The starting design was an antibody Fv set against the DUF3892 domain-containing protein of Blastochloris viridis, with loops from both chains gathered around the target's N-terminus and the end of a helix. All structures and binding effects described here came from computer modelling rather than measurement.

Target sequence: MAEYQVTHIRLSNGTTHQHITQLAIGGQWYTRQQVVDFIRSGHSFYTQVYGGSKTYLKVVDATPPYVQTFANNTPTDNLLSLPKAA

Starting design: VH: EVQLLESGGGLEQPGGSLRLSCVVSGFTLSDYDVNWVRQAPGKGLEWVAIIFLINGAKYHADSVKGRFTISRDDSKNTLFLQMNNLRAEDTAVYYCTTREVKHSPYPRVFWGQGTLVTVSS VL: DIVMTQSPLSLPVSPGEPASISCRSTQSLQNPENNLLDWYLQKPGQSPQLLIYLASNRASGVPDRFSGSGSGTYFTLKISRVEAEDFGVYYCVQIKEPPYTFGQGTKLEIK

Co-folded model of the target and the binder:
């Protein structure tokens, strides 16, 4: 499995992790559900500020499921802090 | 009916070349990571190469780097292994194998029947 | 490269007996929460078939007498009661990072 960097997000009408609808990876856009399925099948995704550590995405098992970054088993806002596209 | 059919194996001399093909039917290759795995006679499994679907990145085993190149043509549901500068230690059955990436949290994994490559003087 | 070491390399059993096969890696296979190890069975004259994915999940059509467990660097495949169709060579493979690496194989054979 490869590790993939998330660089941008798209949001619906809202500002929480549950409102993230798409994620940009390698210059291509994937839906939240696609990324959830990728993680569940064994792929790894991370956010990384320049010069910083990787912070990995995990699936939060909600209805519908969504993704959030975690550091030391603590949720973080690194994913929500990414550049947002229209 | 799912099927992966390898072809292009055979007898070759050291320094020669072969091109393996794997034609896929019963599913859409464009939703899958693609691999080649080989097995020397009487030996275990050895991974050879992968193309990751998400970023198109290719990786090859150190034993074949610079000599073998994996490729895919999703419009033809086919993956390939170009094998150059063959060596006796490349003698093996070569399997294509695919692992589902899109549309499922439960990966489907398929293997072909294998094609024999023999490299000897 | 991540090295995978299987034990035992040969496992004679009688039908109806349990079997246990271990696999150890030189690096943790966890990333971030998934254990990136699969188990395969290769029956004589056949292609390998997936039994267990991500350390503990049975593949479609695999009987529940097969179970996988473990995390990090140590993994176990168990067969609760060996049946005639279970004989062959079992491989673990790490799929955390290329180059993907297989264990040496464990030959499950009739005692």
């Amino acid at each position: 499995m490869a590790e993939y960097q998330v660089t941008h997000i798209r949001l619906s009408n809202g500002t929480t992790h549950q409102h993230i609808t798409q994620l940009a990876i390698g210059g291509q856009w994937y839906t939240r559900q696609q990324v959830v399925d990728f993680i569940r099948s064994g792929h790894s995704f991370y956010t990384q500020v320049y010069g910083g550590s990787k912070t990995y995405l995990k699936v939060v098992d909600a209805t519908p499921p969504y993704v959030q970054t975690f550091a030391n088993n603590t949720p973080t806002d690194n994913l929500l802090s990414l550049p947002k596209a229209a | 009916e799912v099927q992966l059919l390898e072809s292009g194996g055979g007898l070759e001399q050291p320094g020669g070349s072969l091109r393996l093909s794997c034609v896929v039917s019963g599913f859409t290759l464009s939703d899958y990571d693609v691999n080649w795995v080989r097995q020397a006679p009487g030996k275990g499994l050895e991974w050879v190469a992968i193309i990751f679907l998400i970023n198109g990145a290719k990786y090859h085993a150190d034993s074949v780097k610079g000599r073998f190149t994996i490729s895919r043509d999703d419009s033809k549901n086919t993956l390939f292994l170009q094998m150059n500068n063959l060596r006796a230690e490349d003698t093996a059955v070569y399997y294509c194998t695919t692992r589902e990436v899109k549309h499922s949290p439960y990966p489907r994994v398929f293997w072909g029947q294998g094609t024999l490559v023999t490299v000897s003087s | 490269d991540i090295v995978m070491t299987q034990s035992p390399l040969s496992l004679p059993v009688s039908p109806g007996e349990p079997a246990s096969i271990s696999c150890r890696s030189t690096q943790s296979l966890q990333n971030p929460e998934n254990n990136l190890l699969d188990w395969y069975l290769q029956k004589p004259g056949q292609s390998p078939q997936l039994l267990i994915y991500l350390a503990s999940n049975r593949a479609s059509g695999v009987p529940d007498r097969f179970s996988g467990s473990g995390s990090g660097t140590y993994f176990t495949l168990k067969i609760s009661r060996v049946e005639a169709e279970d004989f062959g060579v079992y491989y673990c493979v790490q799929i955390k990072e290329p180059p993907y690496t297989f264990g040496q194989g464990t030959k499950l054979e009739i005692k």

Binder residues carry the prefix H: for the heavy chain or L: for the light chain, and unprefixed residues belong to the target. Numbering is sequential along each chain, without an antibody scheme.

Target Met1 lay among H:Phe52, H:Arg99, L:Leu36 and L:Ile95, its backbone hydrogen-bonded to L:Ile95 and L:Tyr100. H:Ile54 rested in an aromatic patch formed by Tyr4, Phe38, His43 and Phe45, two of which, Phe38 and His43, also met H:Val101. CDR-L1 supplied several polar contacts: L:Asn31 hydrogen-bonded to Glu3 and Ser44, L:Glu33 formed a salt bridge with Lys58, and L:Asn34 bonded to the Ile39 backbone.

## Step 1: H:Leu53 and L:Glu33

H:Leu53→Val with L:Glu33→Asp left predicted binding about the same. Neither side chain at H:53, in CDR-H2, made steady contact with the target. In CDR-L1, aspartate kept the salt bridge to Lys58 despite being one methylene shorter. New contacts from H:Asp33 and H:Phe52 to His43 brought no clear benefit, and the starting design remained the running best.

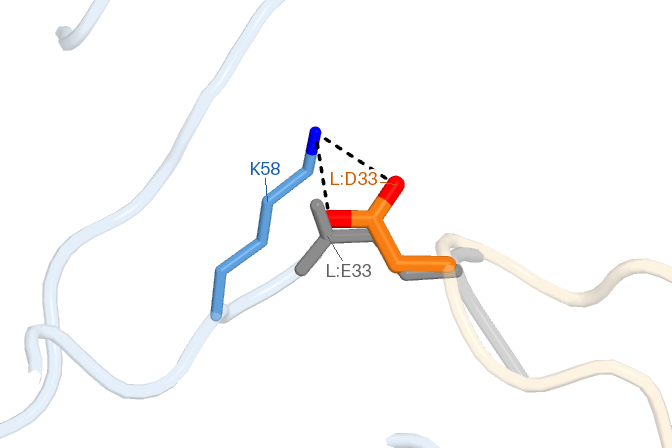
L:Glu33→Asp beside target Lys58, with the old side chain in gray, the new one in orange and the target in blue. Dashes in these pictures mark polar contacts in a single prediction; a bond that most other predictions lack is treated as absent in the text.

## Step 2: H:Leu53, H:Pro105 and H:Pro107

Together, H:Leu53→Val, H:Pro105→Ser and H:Pro107→Leu were predicted to strengthen binding. In CDR-H3, H:Leu107 settled against Ser41, which the proline had only grazed, while H:53 and H:105 still had no lasting contact. H:Arg99 gained a hydrogen bond to the Ser41 backbone, and H:Asp33 and H:Phe52 engaged His43. Removing two prolines may have let the loop fit the helix end more closely, although no substitution was isolated. All three were carried forward.

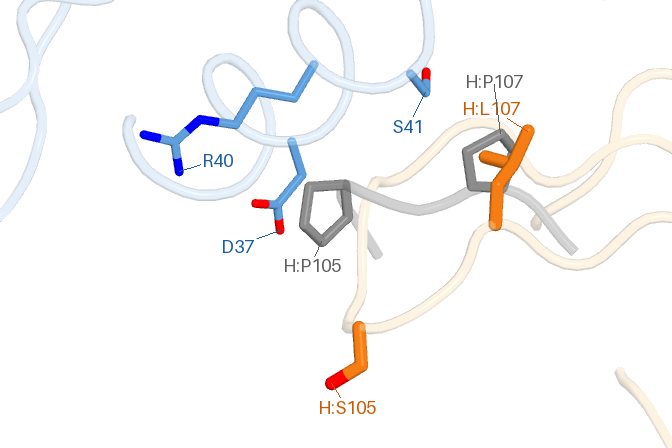
H:Pro107→Leu and H:Pro105→Ser, with target Asp37, Arg40 and Ser41.

## Step 3: H:Ile54, L:Glu33 and L:Leu36

With H:Ile54→Tyr, L:Glu33→Trp and L:Leu36→Met, predicted binding was far weaker. In the running best, H:Ile54 lay against Tyr4 and Phe38, L:Glu33 against Lys58, and L:Leu36 against Met1 and Gly42. The variant could not be placed reliably on the target, so its contacts were unknown. Two large new rings may have crowded the interface, but the loss could not be assigned to any one change, and none was kept.

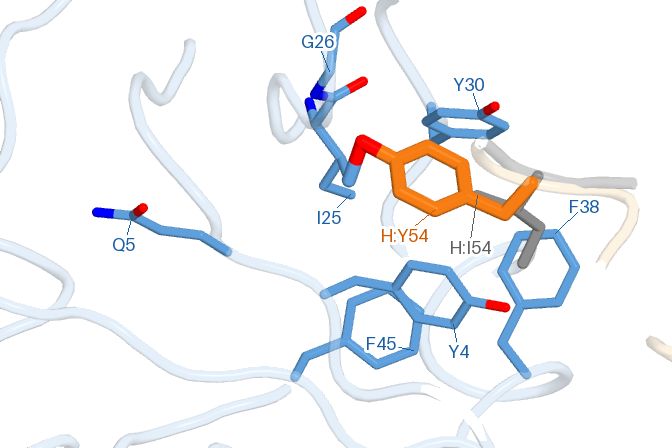
H:Ile54→Tyr, with target Tyr4, Gln5, Ile25, Gly26, Tyr30, Phe38 and Phe45.

## Step 4: L:Pro32

L:Pro32→Met was computed to be neutral. This CDR-L1 proline touched Tyr56, and the longer, flexible methionine reached Lys58 and Phe70 as well. Elsewhere, some contacts formed and others broke, including the hydrogen bond from L:Asn31 to Glu3, which was lost. Gains and losses may have cancelled, and proline was retained.

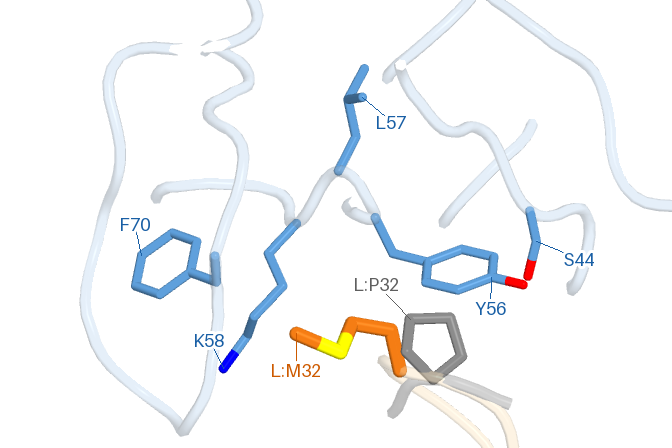
L:Pro32→Met, with target Ser44, Tyr56, Leu57, Lys58 and Phe70.

## Step 5: H:Glu100

H:Glu100→Gly was predicted to boost binding and joined the running best. Both residues only brushed Ser41, so direct contact did not explain the gain. Elsewhere, H:Ile54 picked up Phe45 and L:Asn31 leaned against Glu3, while a few contacts lapsed, among them a backbone hydrogen bond from H:Val101 to Ser41. Glycine may have relaxed CDR-H3 or removed an unhelpful charge.

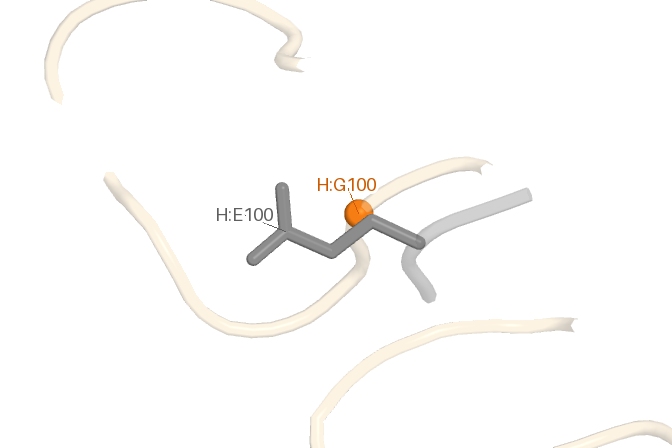
H:Glu100→Gly, with no target residue near enough to be drawn.

## Step 6: H:Arg99 and L:Asn31

The pair H:Arg99→Ala and L:Asn31→Glu was computed to be strongly unfavorable. Alanine gave up the CDR-H3 arginine's contact with Met1 and its hydrogen bond to the Ser41 backbone. At L:31, the backbone bond to Ser44 survived, but the hydrogen bond to Glu3 gave way to two negative charges close together. The binder shifted, separating H:Val101 from Phe38 and L:Asn34 from Ile39. Lost anchoring and charge repulsion were both plausible causes, and both substitutions were dropped.

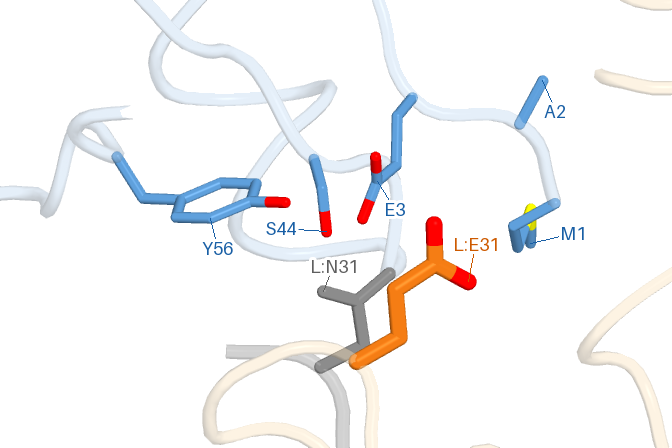
L:Asn31→Glu, with target Met1, Ala2, Glu3, Ser44 and Tyr56.

## Step 7: H:Val101 and L:Lys96

After H:Val101→Leu and L:Lys96→Leu, predicted affinity was higher. Valine had touched Phe38, whereas the longer leucine lay along Asp37 and Arg40 on the target helix, perhaps covering the nonpolar stems of those charged side chains. In CDR-L3, lysine had skimmed Met1 and Ala2, and its replacement skimmed only Met1. The contacts pointed toward the heavy-chain change, though this step alone could not separate the two. Both entered the running best.

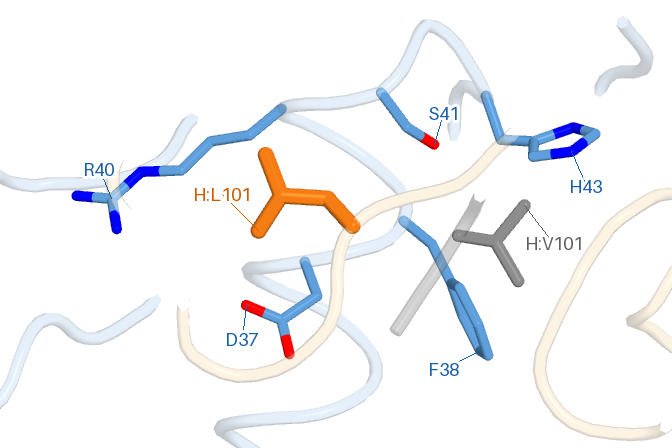
H:Val101→Leu, with target Asp37, Phe38, Arg40, Ser41 and His43.

## Step 8: L:Pro32 and L:Leu36

L:Pro32→Ala combined with L:Leu36→Tyr was predicted to diminish binding sharply. Alanine lost the proline's contact with Tyr56. Tyrosine stayed against Met1 and Gly42 and added a hydrogen bond to the Gly42 backbone, but L:Leu54 lost Gly42, H:Ile54 lost His43, and H:Asn55 lost its backbone bond to Tyr30. The ring may have wedged neighboring contacts apart, or CDR-L1 may have needed the rigid proline. Neither change was kept.

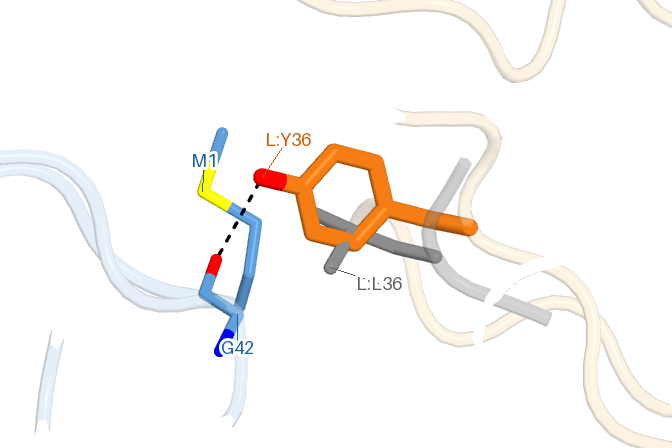
L:Leu36→Tyr, with target Met1 and Gly42.

## Step 9: L:Leu36

L:Leu36→Trp alone made predicted binding far weaker. Leucine had fitted against Met1 and Gly42, while the tryptophan variant yielded no trustworthy arrangement of the complex. Glycine lets a partner come close to the backbone, so there was probably too little room for an indole ring. Such a tight fit would also agree with steps 3 and 8, where this leucine was replaced alongside other changes. Leucine stayed.

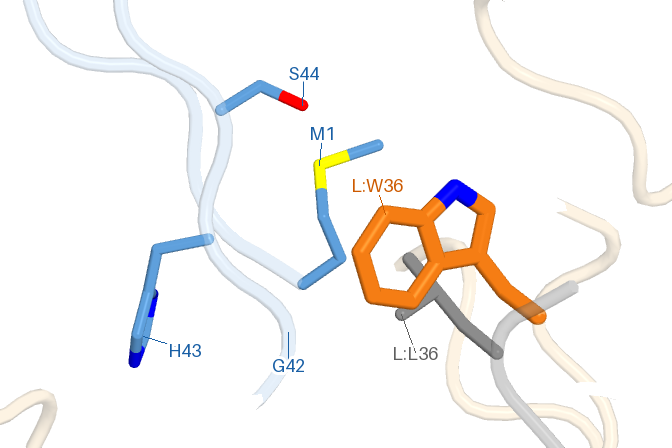
L:Leu36→Trp, with target Met1, Gly42, His43 and Ser44.

## Step 10: L:Leu96

L:Leu96→Val made no appreciable difference to predicted affinity. Like leucine, the smaller valine had only a glancing contact with Met1, suggesting that size mattered little at this edge of the interface. L:Asn31 regained a backbone hydrogen bond to Ser44, but the running best was unchanged.

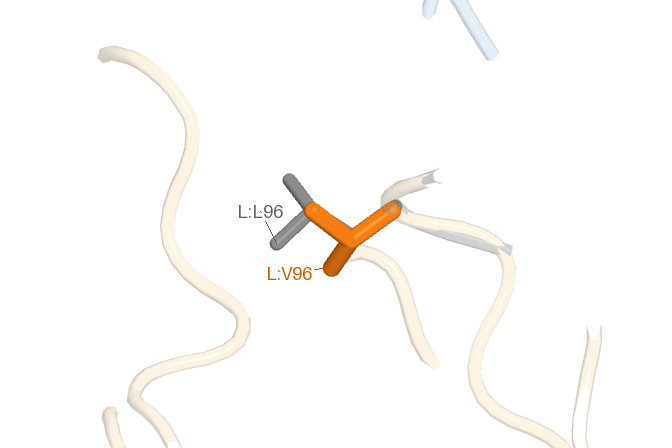
L:Leu96→Val, with no target residue close enough to appear.

## Step 11: H:Tyr106

With H:Tyr106→Glu, predicted binding was essentially unaltered. Neither residue at this CDR-H3 position held a steady contact with the target, which probably explains why an acid could stand in for an aromatic ring. Tyrosine was retained.

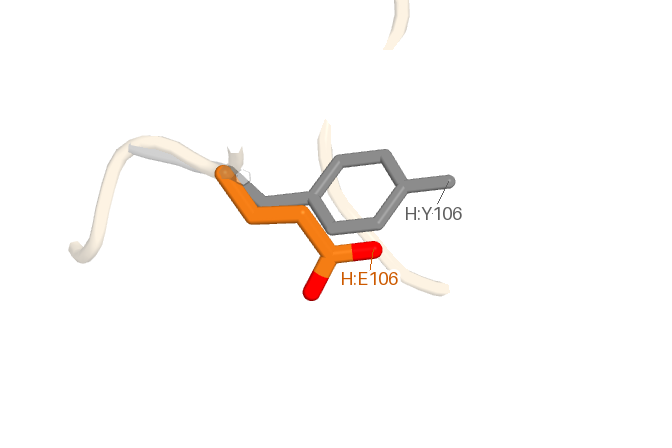
H:Tyr106→Glu, with no target residue within drawing range.

## Step 12: H:Ile54

H:Ile54→Leu was predicted to weaken binding. Isoleucine touched Tyr4, Tyr30, Phe38, His43 and Phe45, and leucine kept all of these except His43. Since the two are isomers of similar hydrophobicity, the result suggested that the aromatic patch was sensitive to shape and better filled by a side chain branching next to the backbone. The substitution was not adopted.

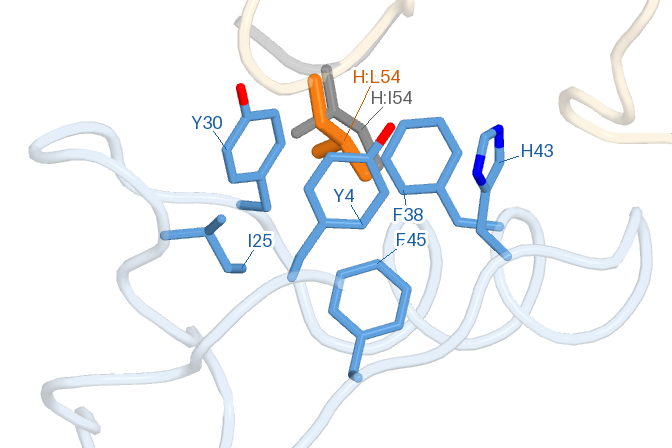
H:Ile54→Leu, with target Tyr4, Ile25, Tyr30, Phe38, His43 and Phe45.

## Step 13: L:Glu33 and L:Leu96

L:Glu33→Asp and the reversion L:Leu96→Lys were together computed to be neutral. Aspartate lost the glutamate's close packing against Lys58 but preserved the salt bridge, and lysine at L:96 grazed Met1 as leucine had. The surviving charge pair may have been sufficient. Neither substitution was carried forward.

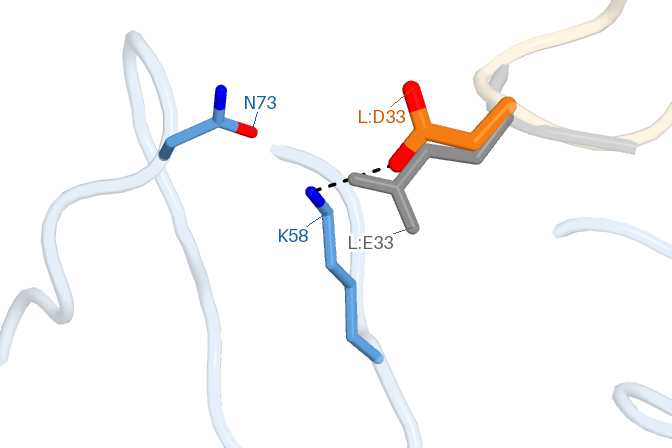
L:Glu33→Asp, with target Lys58 and Asn73.

## Step 14: L:Leu96

On its own, L:Leu96→Lys left predicted affinity level with the running best, which kept its leucine. Contact with Met1 was marginal either way. Because this variant undid half of step 7 at no evident cost, it indicated that H:Val101→Leu accounted for that earlier gain.

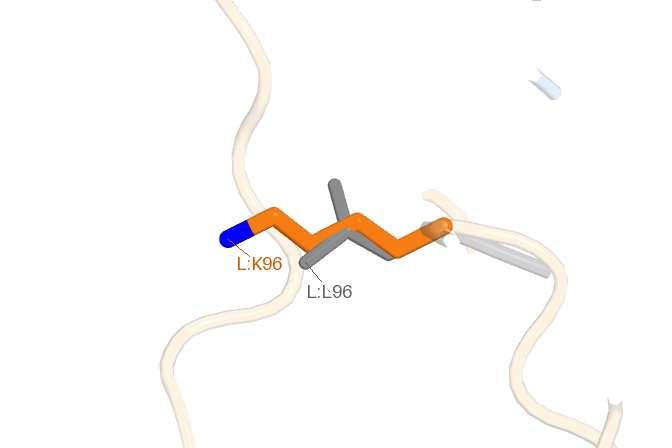
L:Leu96→Lys, with no target residue near enough to be shown.

## Step 15: L:Glu33

L:Glu33→Asp by itself was predicted neither to strengthen nor to weaken binding. The shorter acid again gave up packing against Lys58 while holding the salt bridge, suggesting that either length could serve if the charge reached its partner. Glutamate remained in place.

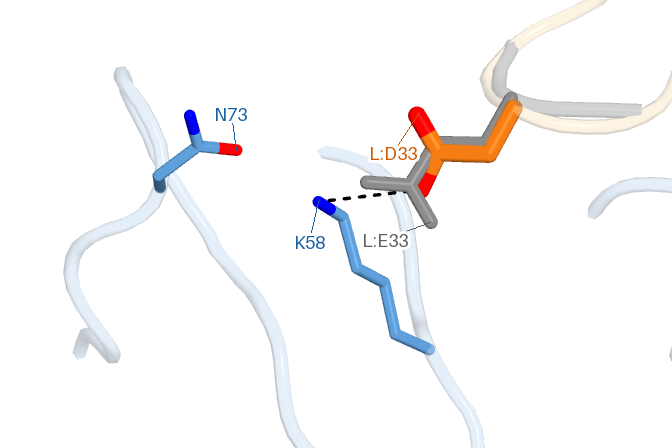
L:Glu33→Asp, shown with Lys58 and Asn73 of the target.

## Step 16: L:Asn31

After L:Asn31→Ser, predicted binding was much as before. Serine's hydroxyl took over the asparagine's hydrogen bond to Glu3. A small, neutral hydrogen-bond donor thus appeared to suit this acidic neighbor, consistent with the repulsion suspected for glutamate in step 6. The running best kept asparagine.

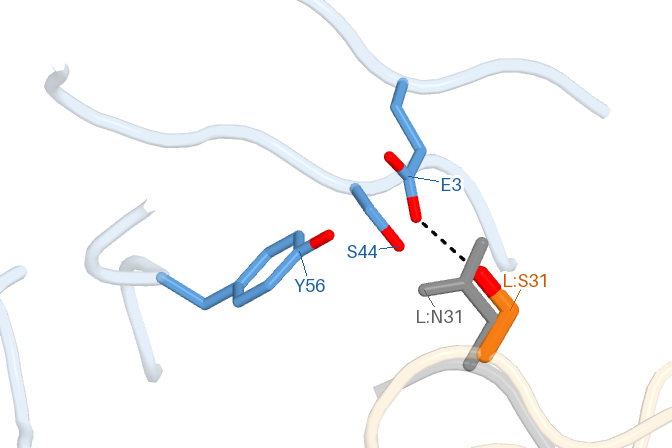
L:Asn31→Ser, with target Glu3, Ser44 and Tyr56.

## Step 17: H:Tyr106, L:Glu33 and L:Leu96

Combining H:Tyr106→Glu, L:Glu33→Asp and L:Leu96→Lys had little effect on predicted affinity. H:106 still lacked a steady partner, L:Asp33 held the Lys58 salt bridge without the packing, and L:96 only brushed Met1. Three individually neutral substitutions were therefore also neutral together, and none was adopted.

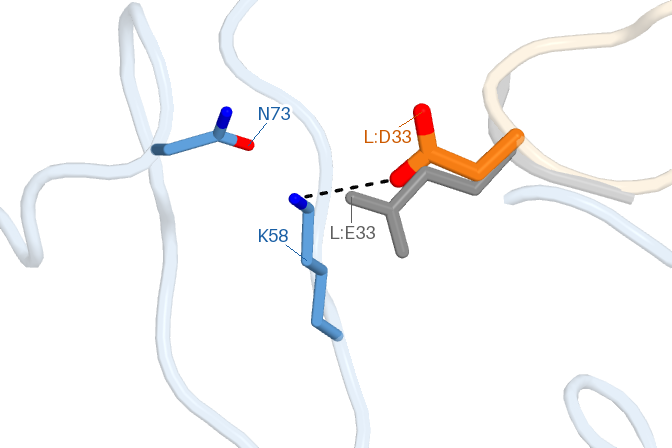
L:Glu33→Asp, alongside target Lys58 and Asn73.

## The resulting design

The overall best was the design from step 7, whose predicted binding was far stronger than that of the start and whose interface was modelled with confidence. It carried H:Leu53→Val, H:Glu100→Gly, H:Val101→Leu, H:Pro105→Ser, H:Pro107→Leu and L:Lys96→Leu. In this complex, H:Val53 also touched Phe38, and H:His103 lay against Gln33 while hydrogen-bonding through its backbone to Asp37.

Final design: VH: EVQLLESGGGLEQPGGSLRLSCVVSGFTLSDYDVNWVRQAPGKGLEWVAIIFVINGAKYHADSVKGRFTISRDDSKNTLFLQMNNLRAEDTAVYYCTTRGLKHSSYLRVFWGQGTLVTVSS VL: DIVMTQSPLSLPVSPGEPASISCRSTQSLQNPENNLLDWYLQKPGQSPQLLIYLASNRASGVPDRFSGSGSGTYFTLKISRVEAEDFGVYYCVQILEPPYTFGQGTKLEIK

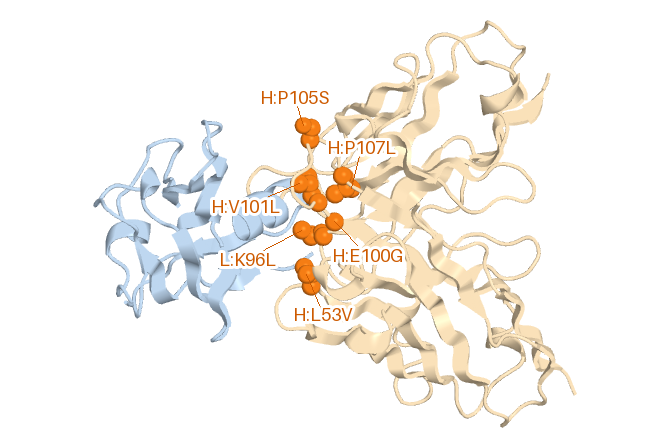
The whole final complex, with the target in pale blue, the binder in pale orange and the side chains that differ from the start as orange spheres.

## What this target wants from a binder

The predictions favored aliphatic side chains of closely matched shape: isoleucine at H:54 in the aromatic patch around Tyr4 and Phe38, leucine at L:36 against Met1 and Gly42, and leucine at H:101 along Asp37 and Arg40. Every improvement included a change in CDR-H3, where the preferred loop had glycine at H:100 and, introduced together, serine at H:105 and leucine at H:107.

Around these, the favored designs kept a polar network, with H:Arg99 bonded to the Ser41 backbone, H:Asp33 to His43, L:Asn34 to the Ile39 backbone, and L:Ile95 and L:Tyr100 to the Met1 backbone. Asparagine or serine at L:31 suited Glu3, and either acid at L:33 suited Lys58. H:106 and L:96 tolerated the alternatives tried but offered no predicted gain.

The clearest things to avoid were tryptophan at L:36 and, less severely, leucine at H:54. Large predicted losses also followed combinations that put an acid beside Glu3 while removing H:Arg99, paired tyrosine at L:36 with alanine at L:32, or placed large rings at H:54 and L:33 along with methionine at L:36. Extra bulk or an added hydrogen bond was not enough to raise predicted affinity when established contacts were lost in exchange.